Researcher: The surface in question belongs to a Fur family transcriptional regulator from Desulfitibacter. The binder, a small helical protein, covers one face of a target helix rich in tyrosine, plus a neighboring loop that carries charged and aromatic side chains. These are the two chains.
Target sequence: MNNNTAIKILDGVGLKKTPGRIALMDILLEAKNPMTQQEIMKKLSKVKLNYVSIYRSLETFVQVGIIHRVESGDRIWRFALGSEKKQGHDHPHFTCRECGITECLDGIGIPITIPLRKGYTVERKELYLKGLCPKCSG
Starting binder: MEEIRRRIERIESRLELADYIEELAESGEILNYSLDELKEIARILFDKLDNADPAYMFIGVLKQAHPDDKKMQSNAKELEKFVEELRRQ

Predicted starting complex, target first:
Amino acid sequence: MNNNTAIKILDGVGLKKTPGRIALMDILLEAKNPMTQQEIMKKLSKVKLNYVSIYRSLETFVQVGIIHRVESGDRIWRFALGSEKKQGHDHPHFTCRECGITECLDGIGIPITIPLRKGYTVERKELYLKGLCPKCSG
Amino acid sequence: MEEIRRRIERIESRLELADYIEELAESGEILNYSLDELKEIARILFDKLDNADPAYMFIGVLKQAHPDDKKMQSNAKELEKFVEELRRQ
Repeated sequence: MNNNTAIKILDGVGLKKTPGRIALMDILLEAKNPMTQQEIMKKLSKVKLNYVSIYRSLETFVQVGIIHRVESGDRIWRFALGSEKKQGHDHPHFTCRECGITECLDGIGIPITIPLRKGYTVERKELYLKGLCPKCSG
Repeated sequence: MEEIRRRIERIESRLELADYIEELAESGEILNYSLDELKEIARILFDKLDNADPAYMFIGVLKQAHPDDKKMQSNAKELEKFVEELRRQ
């Protein structure tokens, strides 16, 4: 449990340190992969938080920049630590169609070159991969 | 139903949307809605952000606000299946 780390992060952005927010931050700090709200809710089953409270907390955390939304192409949000607007969130994301795991493929660039006419500024590239993870590929 | 659609369409922030979803789902008036009408609300919420999470929040609040209403609990299960179908299209 990372109560000290969660508390420091919440303090750093000026958010009240409610038990619900601390529990939510602890889950996100321990997560190895971006998580859906439903996955987060499942881990919070011992804490009596409702859907609205978690939705609001996640949105607030995104707005203050301590977490970001991960687009996976399946029209449900996943959330991970770190600011989207912080430098260099240009890496592929992989989602397994069998087990639903979504992974950030850190350290890999997006190998896409698009010949744009003058005047365009590319602020962000996103690459979504869908298929079978190593476990489901067998 | 047209009033709900207009309210949702005018909302510009995700936090304001959450406030309205909570208001709508907790209202006593929502208990008078048919499953088809609840599906329409869920679709409007899905379409608002091209994402299932607002619709799932609506369903979650419905279950939580009306725990003893067996018809609404059954409707919530059907709504979950409906939203999953929308997401996969």
How does the binder sit on that surface?

Modeller: In two halves. Helix 2 of the binder lies along the target helix: its L15 and A18 cover the target's R56, E59 and Y55, while its D19 and E22 pair with the positive charge of the target's R56. The other half meets the target's loop. There the binder's D50 forms a salt bridge with the target's R75, its D53 rests on the target's W77, and its R87 forms a salt bridge with the target's D74. Between them, the binder's M57 sits among the target's Y51, V52 and Y55. All of this, structures and outcomes alike, is computed by a structural model; it is likely, but no experiment has checked it.

Researcher: Trial 1 pairs R14S, on helix 2, with Q64E, on helix 5. If both went into the binder, would the complex with the target be more or less stable?

Modeller: About equally stable, by prediction, so the template stays as it is. R14 touches the target's E59, R69 and W77, with R69 an unhelpful like charge. S14 keeps only a hydrogen bond to E59. E64 still touches the target's N50, and its side chain adds a hydrogen bond to the backbone of Y51. Perhaps the gain and the loss offset each other.

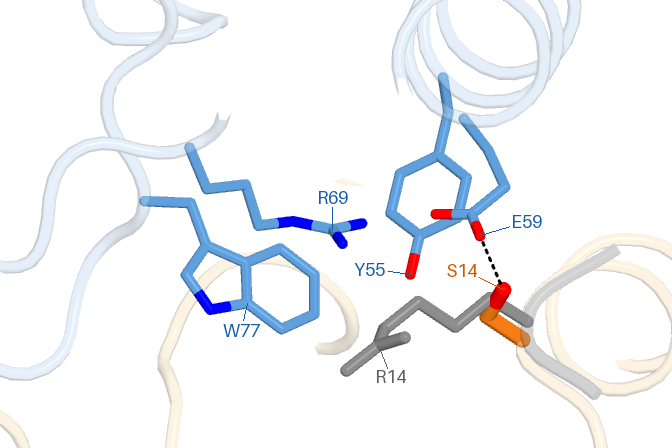
Close-up of R14S, old side chain gray and new one orange, with the target's Y55, E59, R69 and W77 in blue. Throughout, dashed lines are the polar contacts of just the one model drawn; some don't hold up in repeat predictions, and the text doesn't count them.

Researcher: Trial 2 combines L15F, on helix 2, with R87N, on helix 6. Will the target be bound less tightly after these mutations?

Modeller: Yes, less tightly, the model predicts, and neither is kept. F15 reaches further than L15, adding the target's T60 and Q63 to R56 and E59. N87 keeps a side-chain hydrogen bond to the backbone of the target's D74 but loses the salt bridge with it, and no longer covers R75 and I76. The missing positive charge is a plausible cause, though the trial can't separate the two mutations.

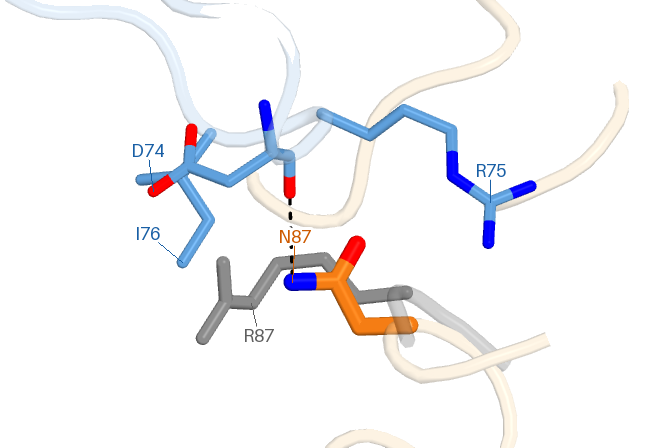
Close-up of R87N beside the target's D74, R75 and I76.

Researcher: Trial 3 takes N51V, in the loop before helix 5, and M57R, in the middle of that helix. Does this variant enhance binding of the binder to the target?

Modeller: No, binding is predicted to be essentially unaltered, and the template stands. V51 still rests on the target's W77, trading I76 for R75. R57 keeps Y55 but gives up Y51 and V52. The long carbon chain of arginine may let it lie against a tyrosine almost as methionine does.

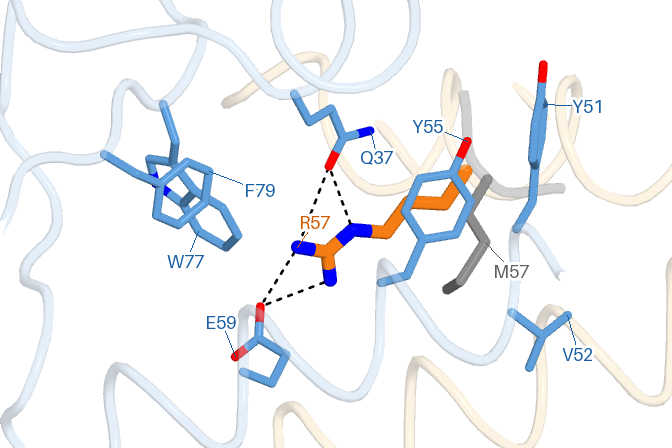
Close-up of M57R among target residues including Y51, V52 and Y55.

Researcher: Trial 4 has D19P on helix 2 and V61S on helix 5. Could you give me your best estimate of whether the pair strengthens, weakens or preserves binding to the target?

Modeller: Weakens, by this estimate, so both are dropped. D19 forms a salt bridge with the target's R56; P19 has no charge and only grazes R56 and V52. The binder's E22 loses its own salt bridge with R56 as well. S61 has just a faint contact with V52, where V61 sat firmly. Losing negative charge around R56 is the likeliest reason, but V61S may contribute.

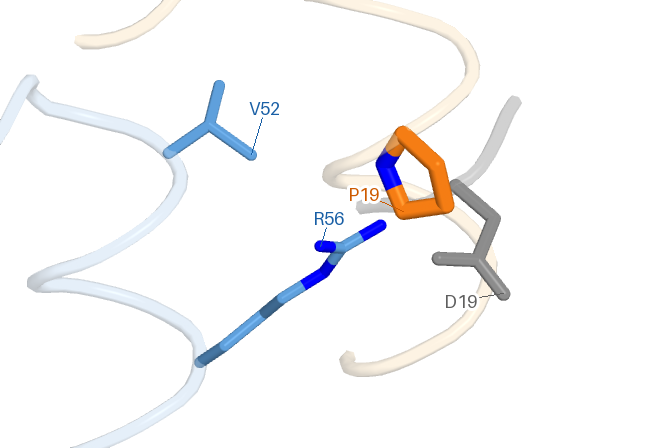
Close-up of D19P facing the target's V52 and R56.

Researcher: Trial 5 joins L15F with Q64E, both seen before in other pairings. Do they improve complementarity at the interface with the target?

Modeller: Yes, binding is predicted to improve, and both mutations enter the template. F15 spreads over the target's R56, E59, T60 and Q63, where L15 reached only the first two. E64 touches N50 and Y51, and its side chain hydrogen-bonds to the backbone of Y51. The broader aromatic surface and the new polar link both look useful, but the trial doesn't say which matters more.

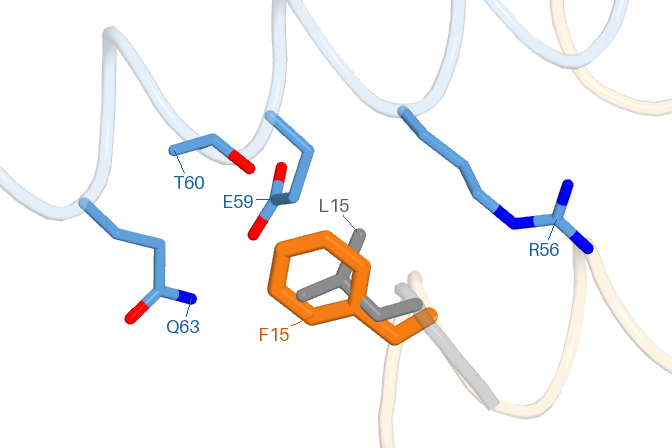
Close-up of L15F against the target's R56, E59, T60 and Q63.

Researcher: Trial 6 puts A18R on helix 2 and R87E on helix 6. I was wondering whether you might tell me if these changes make this a weaker binder of the target.

Modeller: Yes, a much weaker binder, by prediction, and the template is unchanged. The model finds no reliable placement for this variant, so there are no new contacts to read. In the template, A18 is a small residue against the target's Y55, and R87 pairs with D74. Charge offers a likely reason: E87 would set negative against negative at D74, and R18 would bring a positive charge near R56.

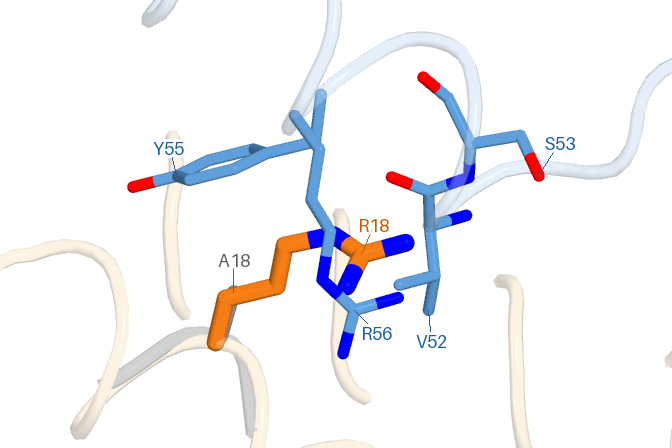
Close-up of A18R laid onto the earlier design's pose, near the target's V52, S53, Y55 and R56.

Researcher: Trial 7 is I21V, on helix 2, with L49E, at the end of helix 4. With both in the binder, would the complex with the target be more or less stable?

Modeller: More stable, the model predicts, and both are carried forward. Residue 21 has no steady contact with the target before or after. In the current template L49 makes only a light contact with the target's Y55, whereas E49 hydrogen-bonds to W77. The binder's R14 also gains a salt bridge with E59. A polar partner for W77 may be worth more than a loose greasy one, though I21V isn't ruled out as a contributor.

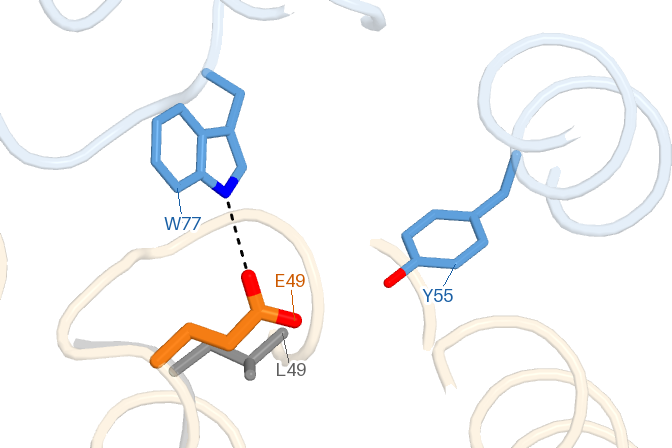
Close-up of L49E near the target's Y55 and W77.

Researcher: Trial 8 tests A18L, on helix 2, and D53S, near the start of helix 5. Will the target be bound less tightly after them?

Modeller: Yes, less tightly, by prediction, and the template holds. L18 touches the same target residues as A18, Y55 and R56. S53 stays on W77 and even gains a side-chain hydrogen bond to its backbone. Elsewhere, R14 loses its salt bridge with E59 and M57 loses Y51. Leucine's extra bulk may push the helix slightly out of place.

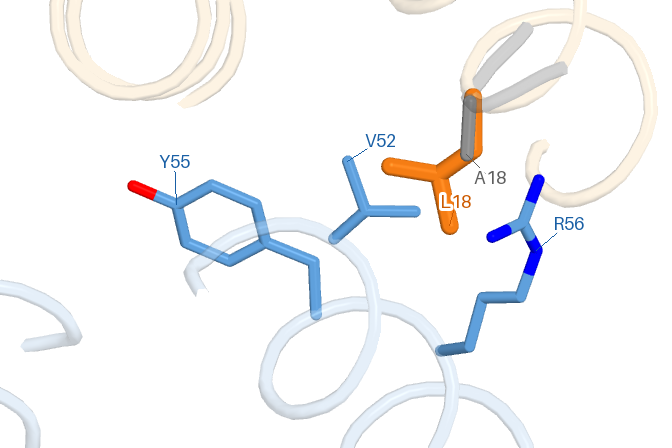
Close-up of A18L beside the target's V52, Y55 and R56.

Researcher: Trial 9 changes F15M on helix 2 and R87Y on helix 6. Does the variant enhance binding of the binder to the target?

Modeller: No, it is predicted to reduce binding greatly, and neither mutation is kept. M15 holds on to the target's R56, E59 and T60 and gives up only Q63. Y87 still covers R75 and I76 but loses both the salt bridge with D74 and the hydrogen bond to its backbone. The lost charge pair looks like the heavier cost, though the two changes came together.

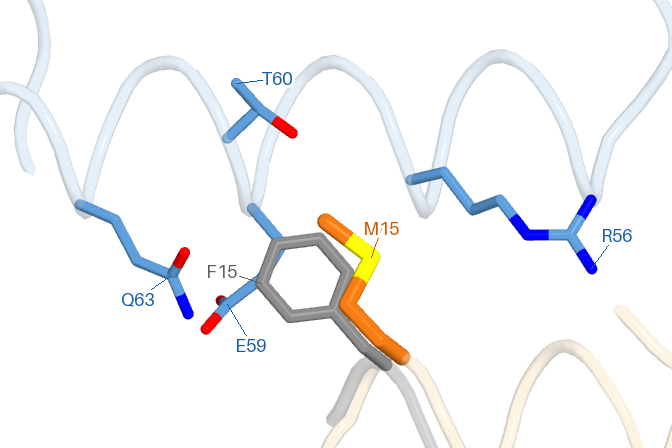
Close-up of F15M against the target's R56, E59, T60 and Q63.

Researcher: Trial 10 returns residue 15 to leucine, F15L, and adds D69N in a loop. What is your best estimate: does this strengthen, weaken or preserve binding to the target?

Modeller: Preserves it, by this estimate, so the template stays. L15 keeps the target's R56 and E59 and loses T60 and Q63. Residue 69 has no steady contact with the target either way. The wider reach of F15 may therefore matter less than its contacts suggest, unless D69N quietly compensates.

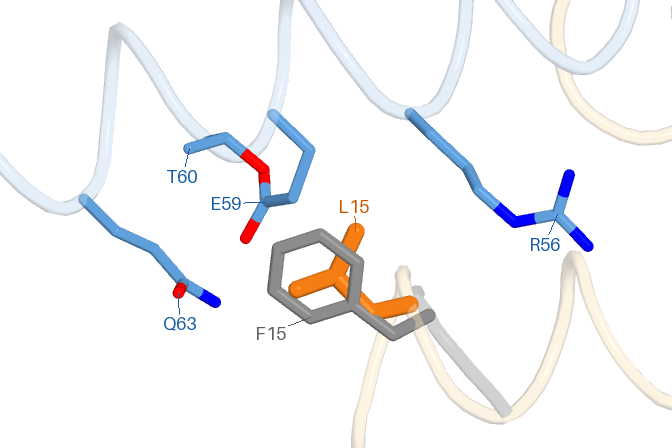
Close-up of F15L against the target's R56, E59, T60 and Q63.

Researcher: Trial 11 brings A18Y on helix 2 and D53N on helix 5. Do they improve complementarity at the interface with the target?

Modeller: No, binding is predicted to worsen, and both are set aside. Y18 touches Y55 and R56, just as A18 does. N53 remains against W77 and gains a side-chain hydrogen bond to its backbone. The local contacts don't explain the loss; the extra size at 18 or the missing negative charge at 53 could be responsible.

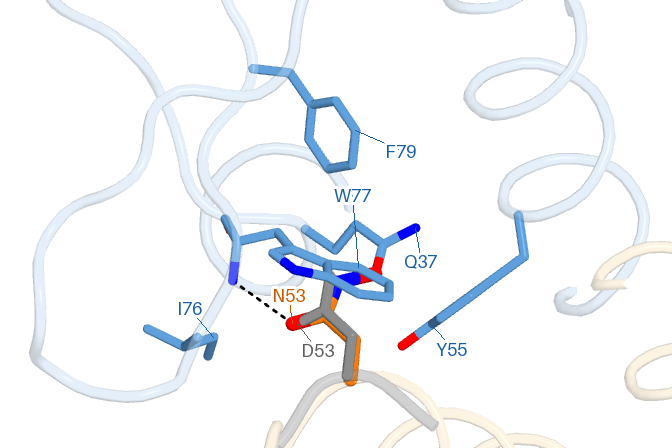
Close-up of D53N near target residues including Y55, I76 and W77.

Researcher: Trial 12 combines D19E, on helix 2, with E64A, on helix 5. Does that make this a weaker binder of the target?

Modeller: Yes, a weaker binder, by prediction, and the template is kept. E19 has the same charge as D19 but is longer, and it only grazes the target's R56 instead of holding a salt bridge. A64 has no steady contact, so the links to N50 and Y51 vanish. Two polar anchors fade at once, which fits the result without dividing the blame.

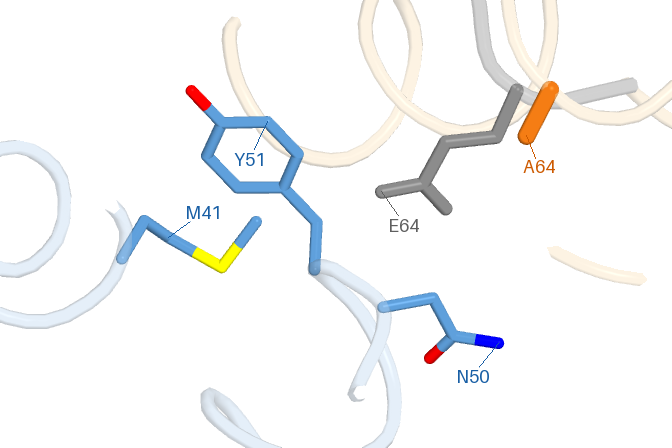
Close-up of E64A near the target's M41, N50 and Y51.

Researcher: Trial 13 is E49L, on helix 4, with E64I, on helix 5. With these in the binder, would the complex with the target be more or less stable?

Modeller: Less stable, the model predicts, and the glutamates remain. L49 rests on the target's W77 but can't make the hydrogen bond that E49 does. I64 still touches N50 and loses Y51, including the bond to its backbone. Greasy side chains seem poor substitutes for the polar links here.

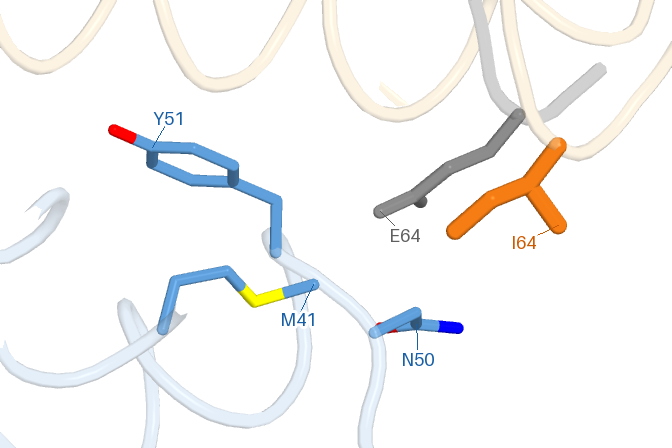
Close-up of E64I near the target's M41, N50 and Y51.

Researcher: Trial 14 keeps E49L and pairs it with M57F, in the middle of helix 5. Will the target be bound less tightly?

Modeller: Yes, much less tightly, by prediction, and the template stands. L49 again swaps its hydrogen bond to W77 for plain contact. F57 touches the target's Y51 and Y55 as M57 does, and adds V52, so the contacts at 57 don't explain so large a loss. Elsewhere, R14 loses its salt bridge with E59. Phenylalanine's stiffer bulk may fit poorly among the tyrosines.

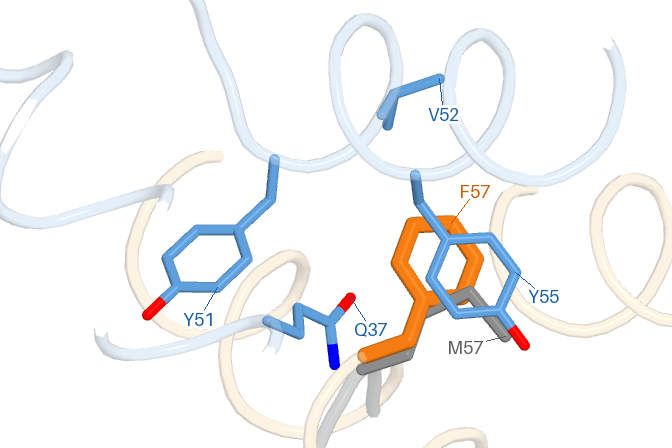
Close-up of M57F among the target's Q37, Y51, V52 and Y55.

Researcher: Trial 15 has F15Q on helix 2 and N51F in the loop before helix 5. Does this variant enhance binding of the binder to the target?

Modeller: No, binding is predicted to be about the same, and the template doesn't change. Q15 replaces broad aromatic contact with hydrogen bonds to the target's T60 and the backbone of R56, while still touching E59. F51 covers E71 and R75 as well as I76 and W77. Polar contacts may stand in for greasy ones at 15, since the target offers both kinds there.

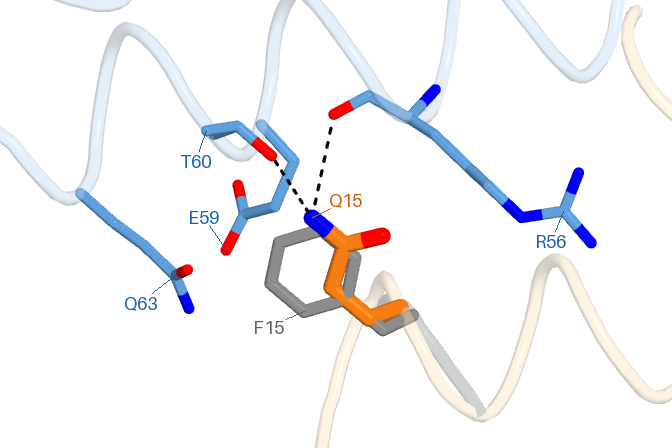
Close-up of F15Q against the target's R56, E59, T60 and Q63.

Researcher: Trial 16 enlarges two residues: F46W on helix 4 and D53F on helix 5. Your best estimate: stronger, weaker or preserved binding to the target?

Modeller: Much weaker, by this estimate, and both are rejected. W46 stays on the target's R75, as F46 does. F53 touches far more than D53, reaching Q37, Y55, L58 and F79 besides W77. More contact clearly isn't enough; a large ring in place of a small acid may force the surfaces apart, though F46W could share the blame.

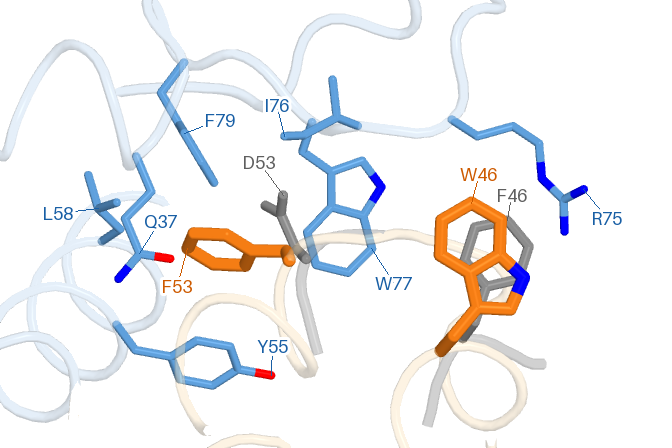
Close-up of D53F and F46W near target residues including Y55, R75, W77 and F79.

Researcher: Trial 17 joins E49I, on helix 4, with R87Y, on helix 6. Do they improve complementarity at the interface with the target?

Modeller: No, binding is predicted to worsen greatly, so E49 and R87 stay. I49 rests on W77 without the hydrogen bond. Y87 covers R75 and I76 but again has no salt bridge with D74. Each change removes a polar link, and the lost charge pair at 87 is a likely major cost.

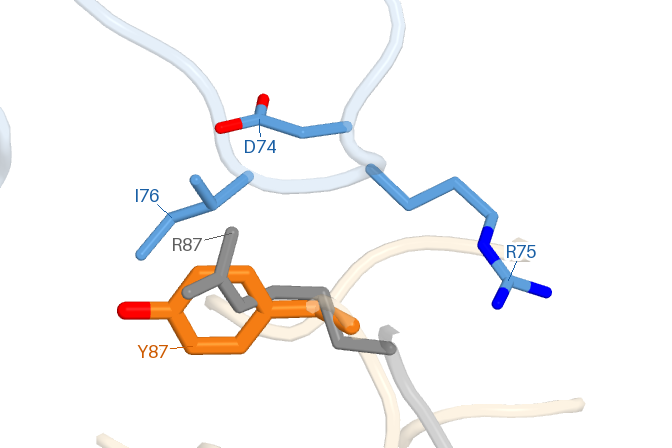
Close-up of R87Y beside the target's D74, R75 and I76.

Researcher: Trial 18 takes F46Y on helix 4 and A52F at the start of helix 5. Is the result a weaker binder of the target?

Modeller: Yes, weaker, by prediction, and neither mutation is adopted. Y46 stays against the target's R75. F52 keeps its backbone hydrogen bond with R75 and adds side-chain contact. Yet the binder's D50 loses its salt bridge with R75, and E64 loses its contacts with Y51. Crowding around R75 may be what disturbs D50.

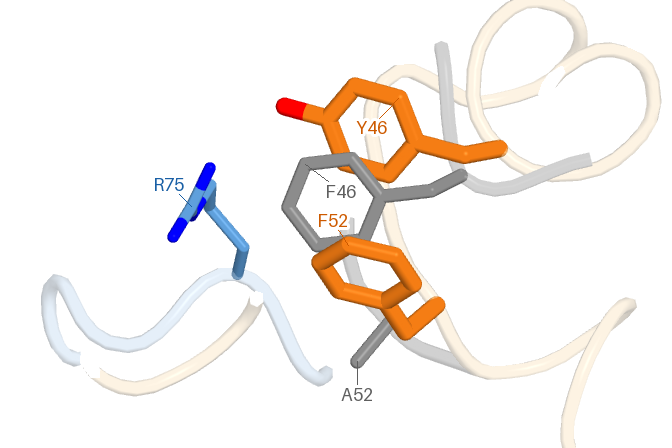
Close-up of A52F and F46Y around the target's R75.

Researcher: Which design comes out best overall?

Modeller: The template from trial 7, which carries L15F, I21V, L49E and Q64E. It is predicted to bind much more strongly than the starting binder.
Final binder: MEEIRRRIERIESRFELADYVEELAESGEILNYSLDELKEIARILFDKEDNADPAYMFIGVLKEAHPDDKKMQSNAKELEKFVEELRRQ

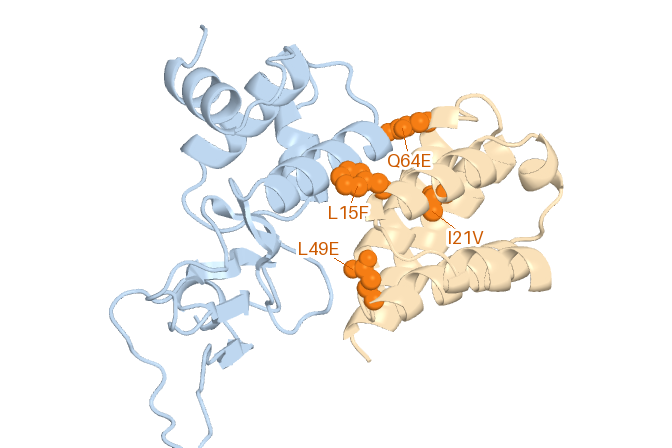
The whole final complex, target pale blue and binder pale orange, with the side chains that differ from the start as orange spheres.

Researcher: So what does this target want from a binder?

Modeller: Above all, the predictions favor well-placed charge. Arginine at 87 faces the target's D74, and every trial that replaces it, with asparagine, glutamate or tyrosine, fares worse. Aspartate at 19 suits the target's R56; proline and the longer glutamate both come with losses. Glutamate at 49 and at 64 gives polar links to W77 and to the backbone of Y51, and trials that put greasy residues there do worse.

Size matters too. The predictions favor a small residue at 18, where leucine, tyrosine and arginine all accompany losses, and aspartate at 53, where serine, asparagine and phenylalanine do. At 57, methionine or arginine seems acceptable, while phenylalanine appears in a much weaker variant. Larger aromatics at 46 and 52 are also best avoided.

Some positions are forgiving. Residue 15 accepts phenylalanine, leucine or glutamine, and residue 51 accepts asparagine, valine or phenylalanine, with little predicted change. Since every trial changes two residues, these are leanings rather than proofs. The broadest one is that added contact doesn't make up for a lost charge pair or a crowded fit.